Researcher: This site on a Mycobacteriaceae glutaredoxin family protein mixes hydrophobic side chains, charges of both signs and exposed backbone across a helix and nearby loops. A binder has to cover the greasy parts without leaving buried polar groups unpaired.

The target is: MSVTATVYSKPGCPGCKWTKDLLTAHDVPVTEYDVTADPAAYDRLGAIFHDLRRGAPMSAPVTVLMSEQGVETIFGPVTREHLGPHLRAALAANAA

The starting nanobody is: EVQLVESGGGLVQAGGSLRLSCVASGITLSGRYMAWYRQPPGNERDWVATIWGGSTYYADSVKGRFTVSRDNAKNTLYLQMNSLEPEDTATYYCWDFLTDIWGQGTLVTVSS

Backbone model:
């Protein structure tokens, strides 16, 4: 599968659990960074908000999806609508 | 134990100024992503301002009138509120993203 995900998370975050469960159910490899335990990941999450969501407060989860379709940064829980296009692009690329 | 304690609220006439403080214990504020929120009577909590490192961000409704800052030596977050309007009447909260801890709030009432 050519879809991969990086998830920035916090403990006790239901949206973070939902996101990881959805990605795992679709066999998407997940790299998870707990921003409460990893200062570098905390700083990277801040930079994502600085670059992409100026004027919005920082939140979790944030997921970076990478696939043949490209890179998509998702703020809040990942849904099937977010994931579907990436999965379809990966299937099309493998068939080619 | 992480605690955030807001103070400095009160009654002020329109056009006036107030400085709110949020004293933190159990965490060091330096460099942290911190925010001020406010809850007007009978309404939902609204984002007001954010500070992260050297960067500050403001909701459009307060931009140019409010300034967020921090004093690392005192482990305190500030909200300087100028040119206050009756619409600024609310309970003001500070918030730490990393711990998801809120203060207890401080009431600001702006009279015309």
């Amino acid at each position: 599968m050519s879809v991969t995900a990086t998830v920035y998370s916090k403990p006790g975050c239901p949206g973070c659990k939902w996101t990881k469960d959805l990605l795992t159910a679709h066999d998407v490899p997940v790299t998870e960074y707990d921003v409460t335990a990893d200062p570098a990941a905390y700083d990277r999450l801040g930079a994502i908000f600085h670059d992409l969501r100026r004027g919005a407060p920082m939140s979790a989860p944030v997921t970076v999806l990478m696939s043949e379709q490209g890179v998509e940064t998702i703020f809040g829980p990942v849904t099937r609508e977010h994931l579907g296009p990436h999965l379809r692009a990966a299937l099309a690329a493998n068939a080619a | 134990e992480v605690q955030l304690v807001e103070s400095g609220g009160g009654l002020v006439q329109a056009g006036g100024s107030l400085r709110l403080s949020c004293v933190a214990s159990g965490i060091t504020l330096s460099g942290r992503y911190m925010a001020w929120y406010r809850q007007p009577p009978g309404n939902e909590r609204d984002w007001v301002a954010t500070i992260w490192g050297g960067s500050t961000y403001y909701a459009d409704s307060v931009k140019g009138r409010f300034t967020v800052s921090r004093d690392n030596a005192k482990n305190t977050l500030y909200l300087q509120m100028n040119s206050l309007e009756p619409e600024d009447t609310a309970t003001y909260y500070c918030w730490d993203f990393l711990t998801d801890i809120w203060g207890q709030g401080t009431l600001v009432t702006v009279s015309s």

Modeller: Every structure and outcome here is computed, and none rests on a binding measurement. Numbering runs sequentially along each chain, with no antibody scheme. Each variant is compared with its parent, the best design so far.

Researcher: Before I order S55W+L98K, does it hurt binding?

Modeller: No, it is predicted to help, and it becomes the parent. In CDR2, Ser55 only grazes the target's His50, whereas Trp55 rests against it. In CDR3, Lys98 keeps leucine's contacts with target Thr36 and Tyr42, while Val35 passes to the binder's Phe97. The broad indole may add useful packing, but neither mutation can take the credit alone.

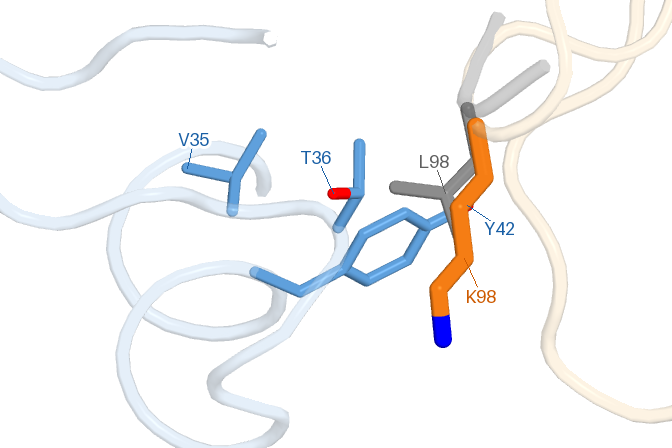
L98K is shown with the old side chain gray, the new one orange, and target Val35, Thr36 and Tyr42 blue. Throughout, dashed lines are the polar contacts of just the one model drawn; the text goes by what most predictions agree on, which may be fewer bonds.

Researcher: Would you expect W52H to loosen the hold?

Modeller: Yes, the modelled hold loosens, so Trp52 stays. This CDR2 tryptophan lies on Asp43 and Gly46 of the target helix, while histidine reaches only Gly46. Glycine leaves a flat patch that a larger ring probably covers better. New contacts from binder Tyr57 to His50 and binder Asp100 to Lys10 do not compensate.

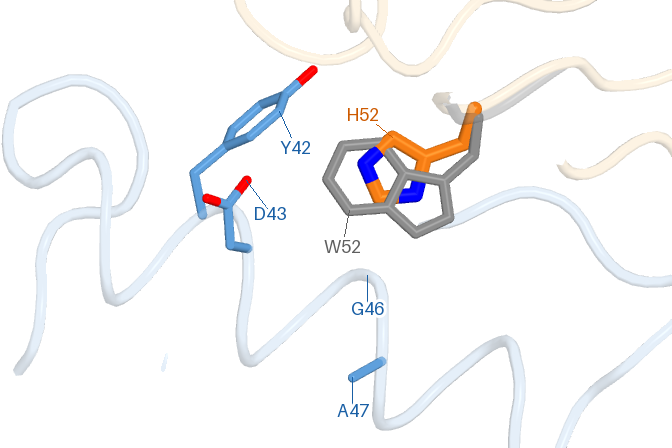
W52H is shown beside target Tyr42, Asp43, Gly46 and Ala47.

Researcher: Is Y57E neutral for binding?

Modeller: No, it is predicted to be detrimental and is dropped. Glutamate at this CDR2 position still touches target Arg54, but trades tyrosine's hydrogen bond to His50 for one to the Gly55 backbone. That appears a poor exchange, even with binder Asp100 gaining a salt bridge to target Lys10.

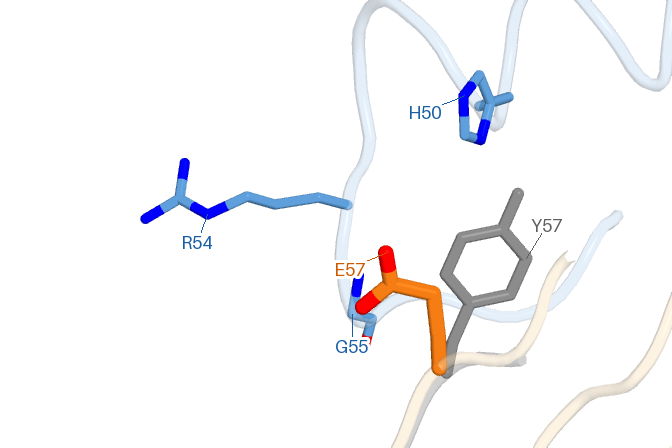
Y57E is shown with target His50, Arg54 and Gly55.

Researcher: How does G53K change affinity?

Modeller: It raises predicted affinity and is carried forward. Gly53 in CDR2 has no lasting contact, whereas lysine forms a salt bridge with Asp43 on the target helix. That added charge pair is the likely reason.

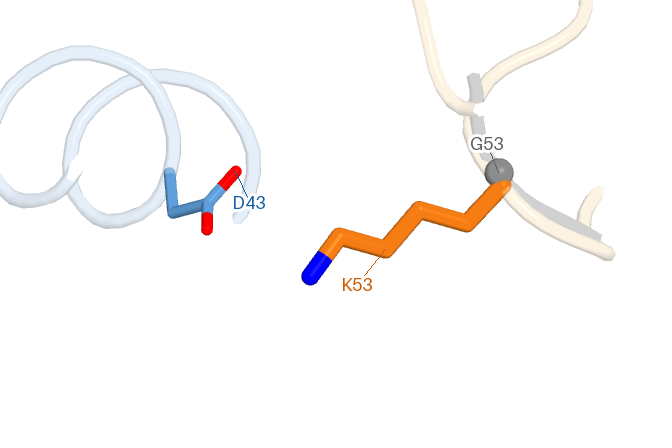
G53K is shown with target Asp43.

Researcher: Gain, loss or no change from F97T?

Modeller: A computed loss, so the parent stands. Phe97 in CDR3 nestles among target Lys10, Val35, Tyr42, Leu45, Met58 and Ser59. Threonine keeps the backbone hydrogen bond to Lys10 but packs only against Met58, probably leaving this largely hydrophobic pocket underfilled. Binder Trp95 picks up target Pro57, while Trp52 leaves Asp43.

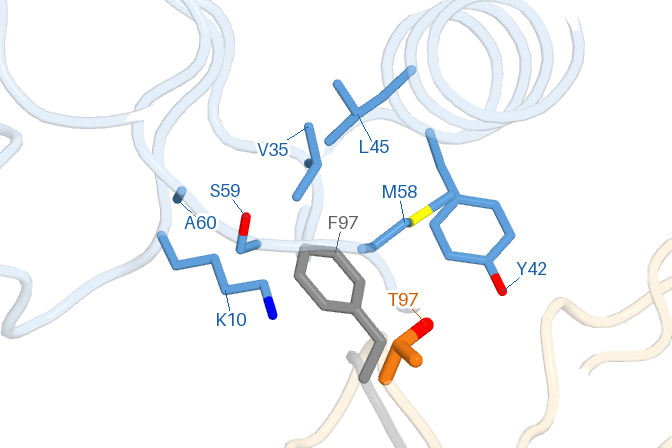
F97T is shown among target Lys10, Val35, Tyr42, Leu45 and Met58.

Researcher: Say whether Y33F+F97G hurts or helps.

Modeller: It hurts predicted binding badly, and neither mutation is kept. Without the hydroxyl, Phe33 in CDR1 loses hydrogen bonds to the backbone of target Ala56 and Met58, though it gains contact with Gly46 and Phe49. Gly97 retains only the backbone bond to target Lys10. An emptied pocket would fit the threonine result, but the two effects cannot be separated.

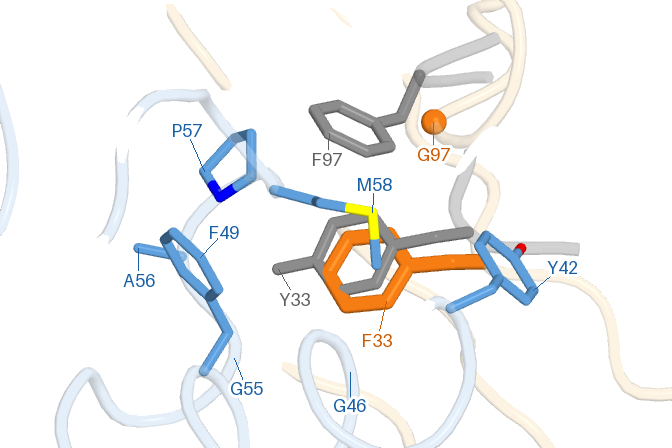
Y33F+F97G is shown with target Tyr42, Gly46, Phe49, Ala56 and Met58.

Researcher: Before Y33I goes on the order sheet, does it hurt binding?

Modeller: No, predicted binding improves greatly, and this becomes the parent. Ile33 keeps the backbone hydrogen bond to target Tyr42 and packs against Tyr42 and Met58. It gives up tyrosine's bonds to the target loop backbone and, like binder Tyr37, loses contact with Pro57. Meanwhile binder Thr50, Trp52 and Tyr57 all reach Met58. The smaller side chain seems to let them close around that methionine, outweighing the lost hydrogen bonds.

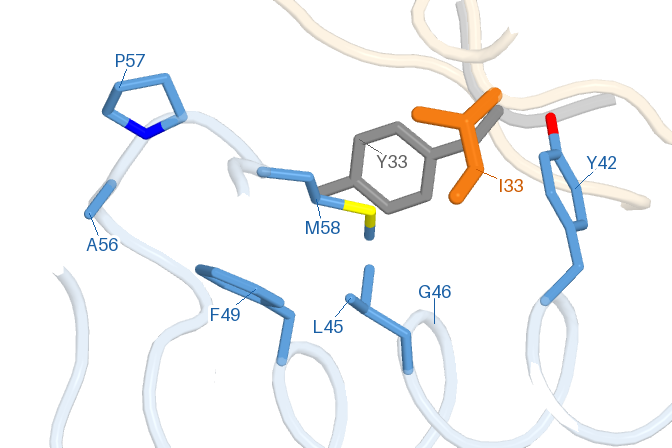
Y33I is shown with target Tyr42, Ala56, Pro57 and Met58.

Researcher: Should G31M loosen the hold?

Modeller: No, the expected hold is about the same, and Gly31 stays. Either residue at this CDR1 position merely brushes target Tyr42, so the added side chain apparently finds little to grip.

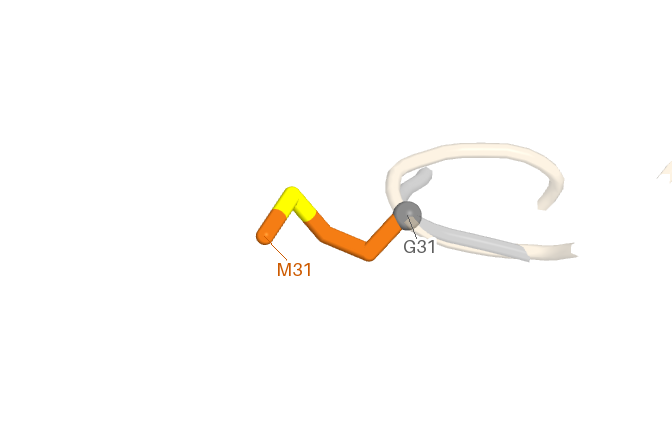
G31M is shown with no target residue close enough to draw.

Researcher: Is G31F+W52S a neutral change?

Modeller: No, it is strongly detrimental in the prediction and is discarded. Phe31 hardly reaches target Tyr42, just like glycine. Ser52 loses tryptophan's packing against target Asp43, Gly46, Ala47 and Met58. Binder Lys53 also loses its salt bridge, and Thr50 and Tyr57 leave Met58. That suggests Trp52 supports its neighbours, although this variant does not isolate it.

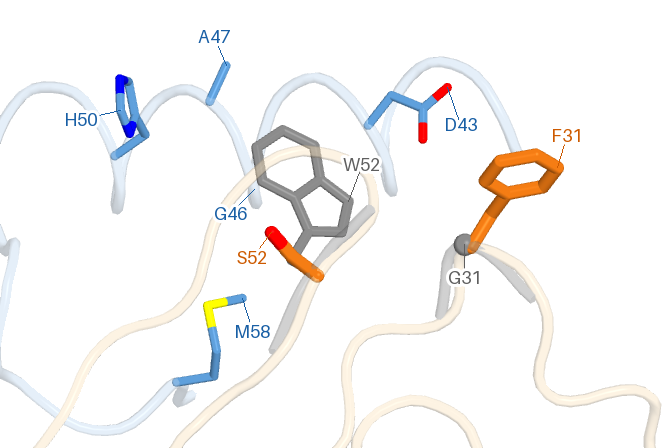
G31F+W52S is shown with target Asp43, Gly46, Ala47, His50 and Met58.

Researcher: What does W95V do to affinity?

Modeller: Predicted affinity is essentially unchanged, and the parent keeps Trp95. This CDR3 residue only skims target Lys10 and Met58, and valine makes no lasting contact. Binder Phe97 loses touch with target Val35, apparently at little cost.

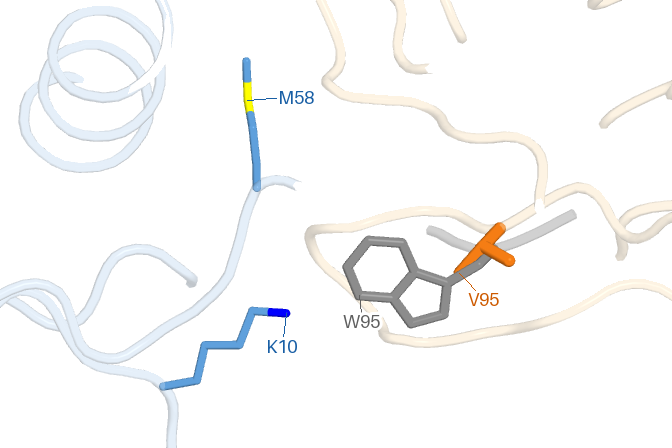
W95V is shown with target Lys10 and Met58.

Researcher: Is K98E a gain, a loss or no change?

Modeller: A large predicted loss, so Lys98 remains. Both side chains lie against target Thr36 and Tyr42, and the only contact lost is binder Trp52 with Met58, so the contacts hardly explain the size. Repulsion from the target's Asp34 and Asp38, close to Thr36 in sequence, is one possibility.

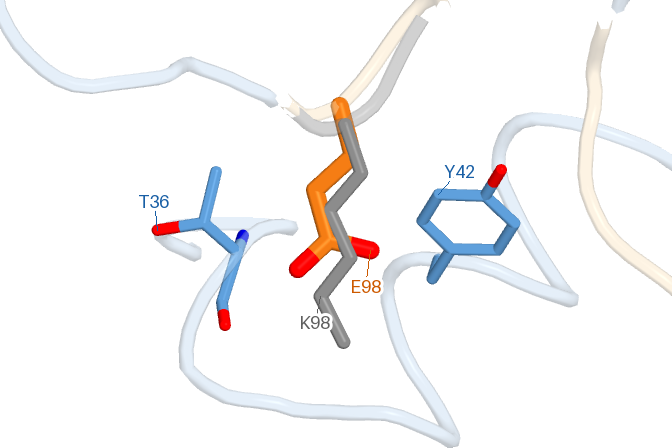
K98E is shown with target Thr36 and Tyr42.

Researcher: Does Y57F hurt or help?

Modeller: It hurts modelled binding and is not kept. Phenylalanine touches target His50 and Arg54, but lacks the hydrogen bond to His50. Both it and binder Trp52 lose Met58, although Trp52 gains a hydrogen bond to target Asp43. Since glutamate also loses the His50 bond and fares worse, tyrosine's hydroxyl probably matters.

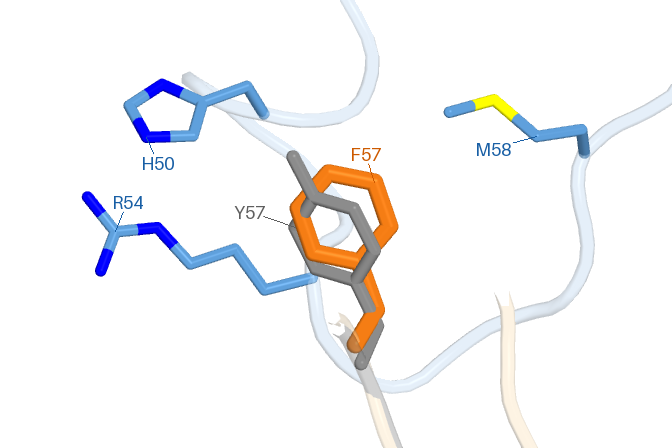
Y57F is shown with target His50, Arg54 and Met58.

Researcher: If I order D100Q, will binding suffer?

Modeller: Yes, it is predicted to suffer, so Asp100 stays. In the parent, this CDR3 aspartate forms a salt bridge with target Lys10. Glutamine still touches and hydrogen bonds to the lysine, but has no charge, and binder Phe97 loses both its backbone bond and its packing there. The charge pair may hold Lys10 in position for Phe97.

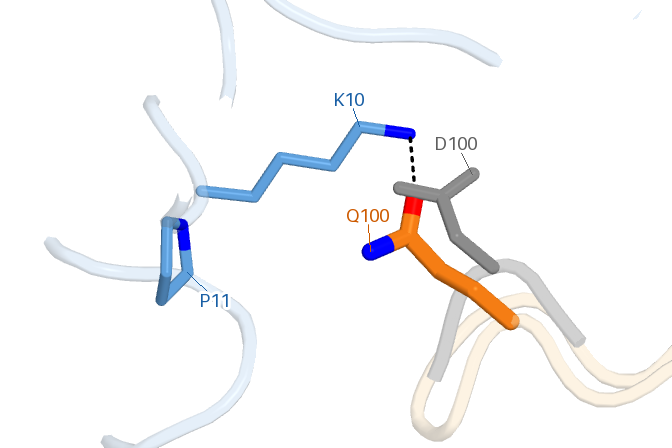
D100Q is shown with target Lys10 and Pro11.

Researcher: Would you expect a looser hold from I33L+F97Y?

Modeller: Yes, the computed hold is far looser, and the parent stands. Leu33 keeps the backbone bond to target Tyr42 and the Met58 contact, but its other packing shifts from Tyr42 to Phe49. Tyr97 gains a hydrogen bond to the backbone of target Ser59 while losing Val35 and Tyr42. Binder Trp52 and Tyr57 also leave Met58. Either mutation could contribute.

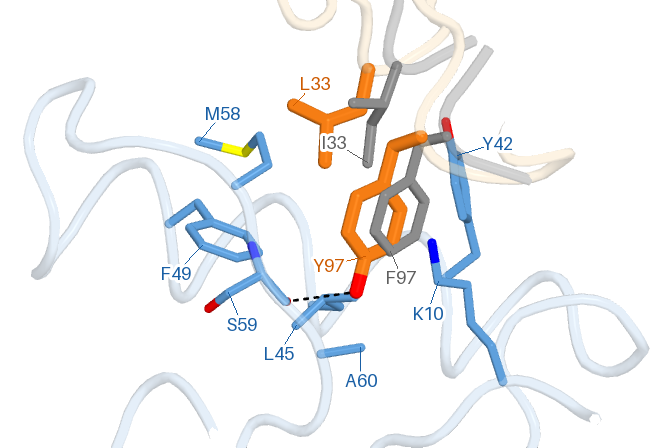
I33L+F97Y is shown with target Lys10, Tyr42, Phe49, Met58 and Ser59.

Researcher: Is F97Y neutral on its own?

Modeller: No, it is predicted to be detrimental and is dropped. Tyr97 again exchanges target Val35 and Tyr42 for the Ser59 bond, and binder Thr50, Trp52 and Tyr57 all lose Met58. Satisfying the hydroxyl may displace the ring. The larger loss in the double variant suggests that leucine at 33 carries its own cost.

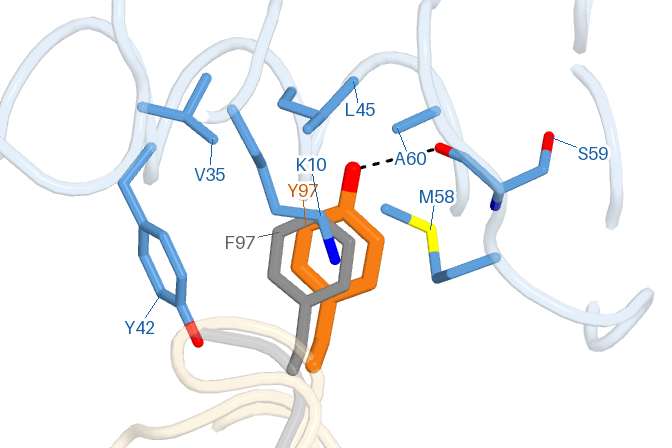
F97Y is shown with target Val35, Tyr42, Leu45, Met58 and Ser59.

Researcher: How does F97R affect affinity?

Modeller: It sharply lowers predicted affinity, so Phe97 stays. The variant cannot be placed reliably on the target, leaving no new contacts to interpret. A long, positive side chain plausibly suits neither phenylalanine's greasy pocket nor the adjacent target Lys10.

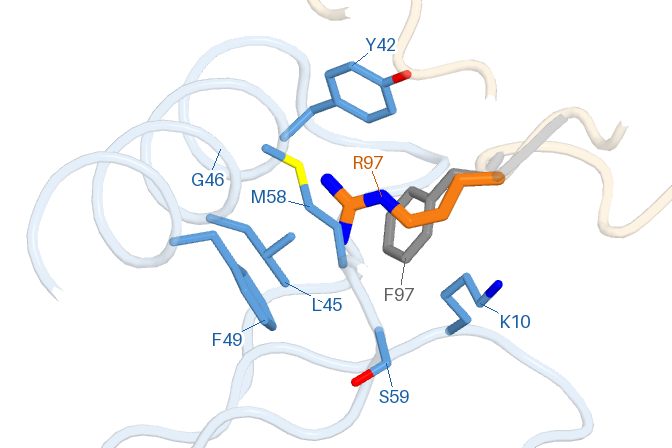
F97R is laid onto the parent's pose, with target Lys10, Tyr42, Leu45, Phe49 and Met58.

Researcher: Gain, loss or no change from F97D?

Modeller: A large computed loss, and the parent is retained. Asp97 keeps the backbone bond to target Lys10, adds a salt bridge to it and hydrogen bonds to Tyr42. However, all the ring's packing disappears, and binder Ile33, Thr50 and Trp52 lose target Met58. New polar bonds apparently cannot replace that hydrophobic burial.

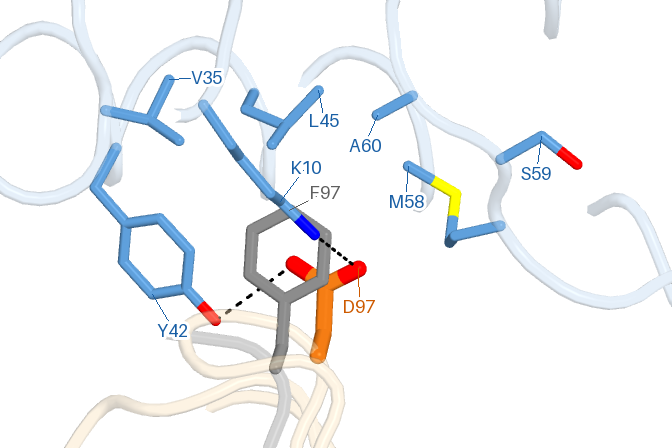
F97D is shown with target Lys10, Val35, Tyr42, Leu45 and Met58.

Researcher: Which design is best overall?

Modeller: The one carrying Y33I+G53K+S55W+L98K. It is predicted to bind far better than the start, with a confidently modelled interface.

Its sequence is: EVQLVESGGGLVQAGGSLRLSCVASGITLSGRIMAWYRQPPGNERDWVATIWKGWTYYADSVKGRFTVSRDNAKNTLYLQMNSLEPEDTATYYCWDFKTDIWGQGTLVTVSS

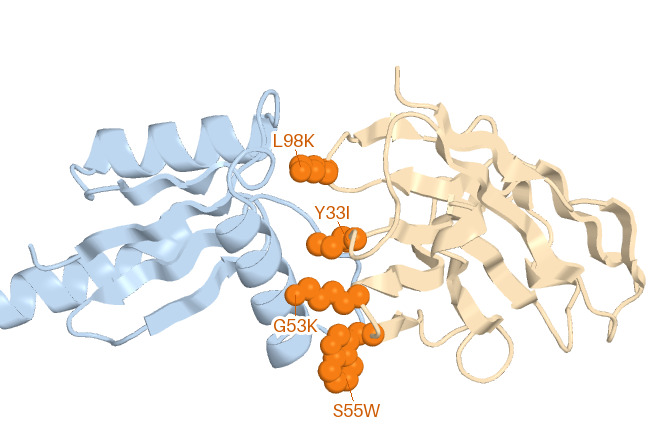
The whole final complex is shown with the target pale blue, the binder pale orange and the side chains that differ from the start as orange spheres.

Researcher: What does this target want from a binder?

Modeller: The predictions favor a hydrophobic centre around target Tyr42 and Met58. On the binder, that means phenylalanine at 97 to fill the pocket, compact isoleucine at 33, and tryptophan at 52 spanning the helix and Met58. Around these, they favor matched polar partners: Lys53 for target Asp43, Asp100 for target Lys10, and the Tyr57 hydroxyl for target His50. Trp55 and Lys98 are supported as a pair, while the single changes at 31 and 95 make little difference.

They disfavor small, charged or hydroxyl-bearing replacements at 97, smaller residues at 52, glutamate at 98, and removing the hydroxyl at 57 or the charge at 100. In these models, an extra polar bond does not make up for lost packing at the centre.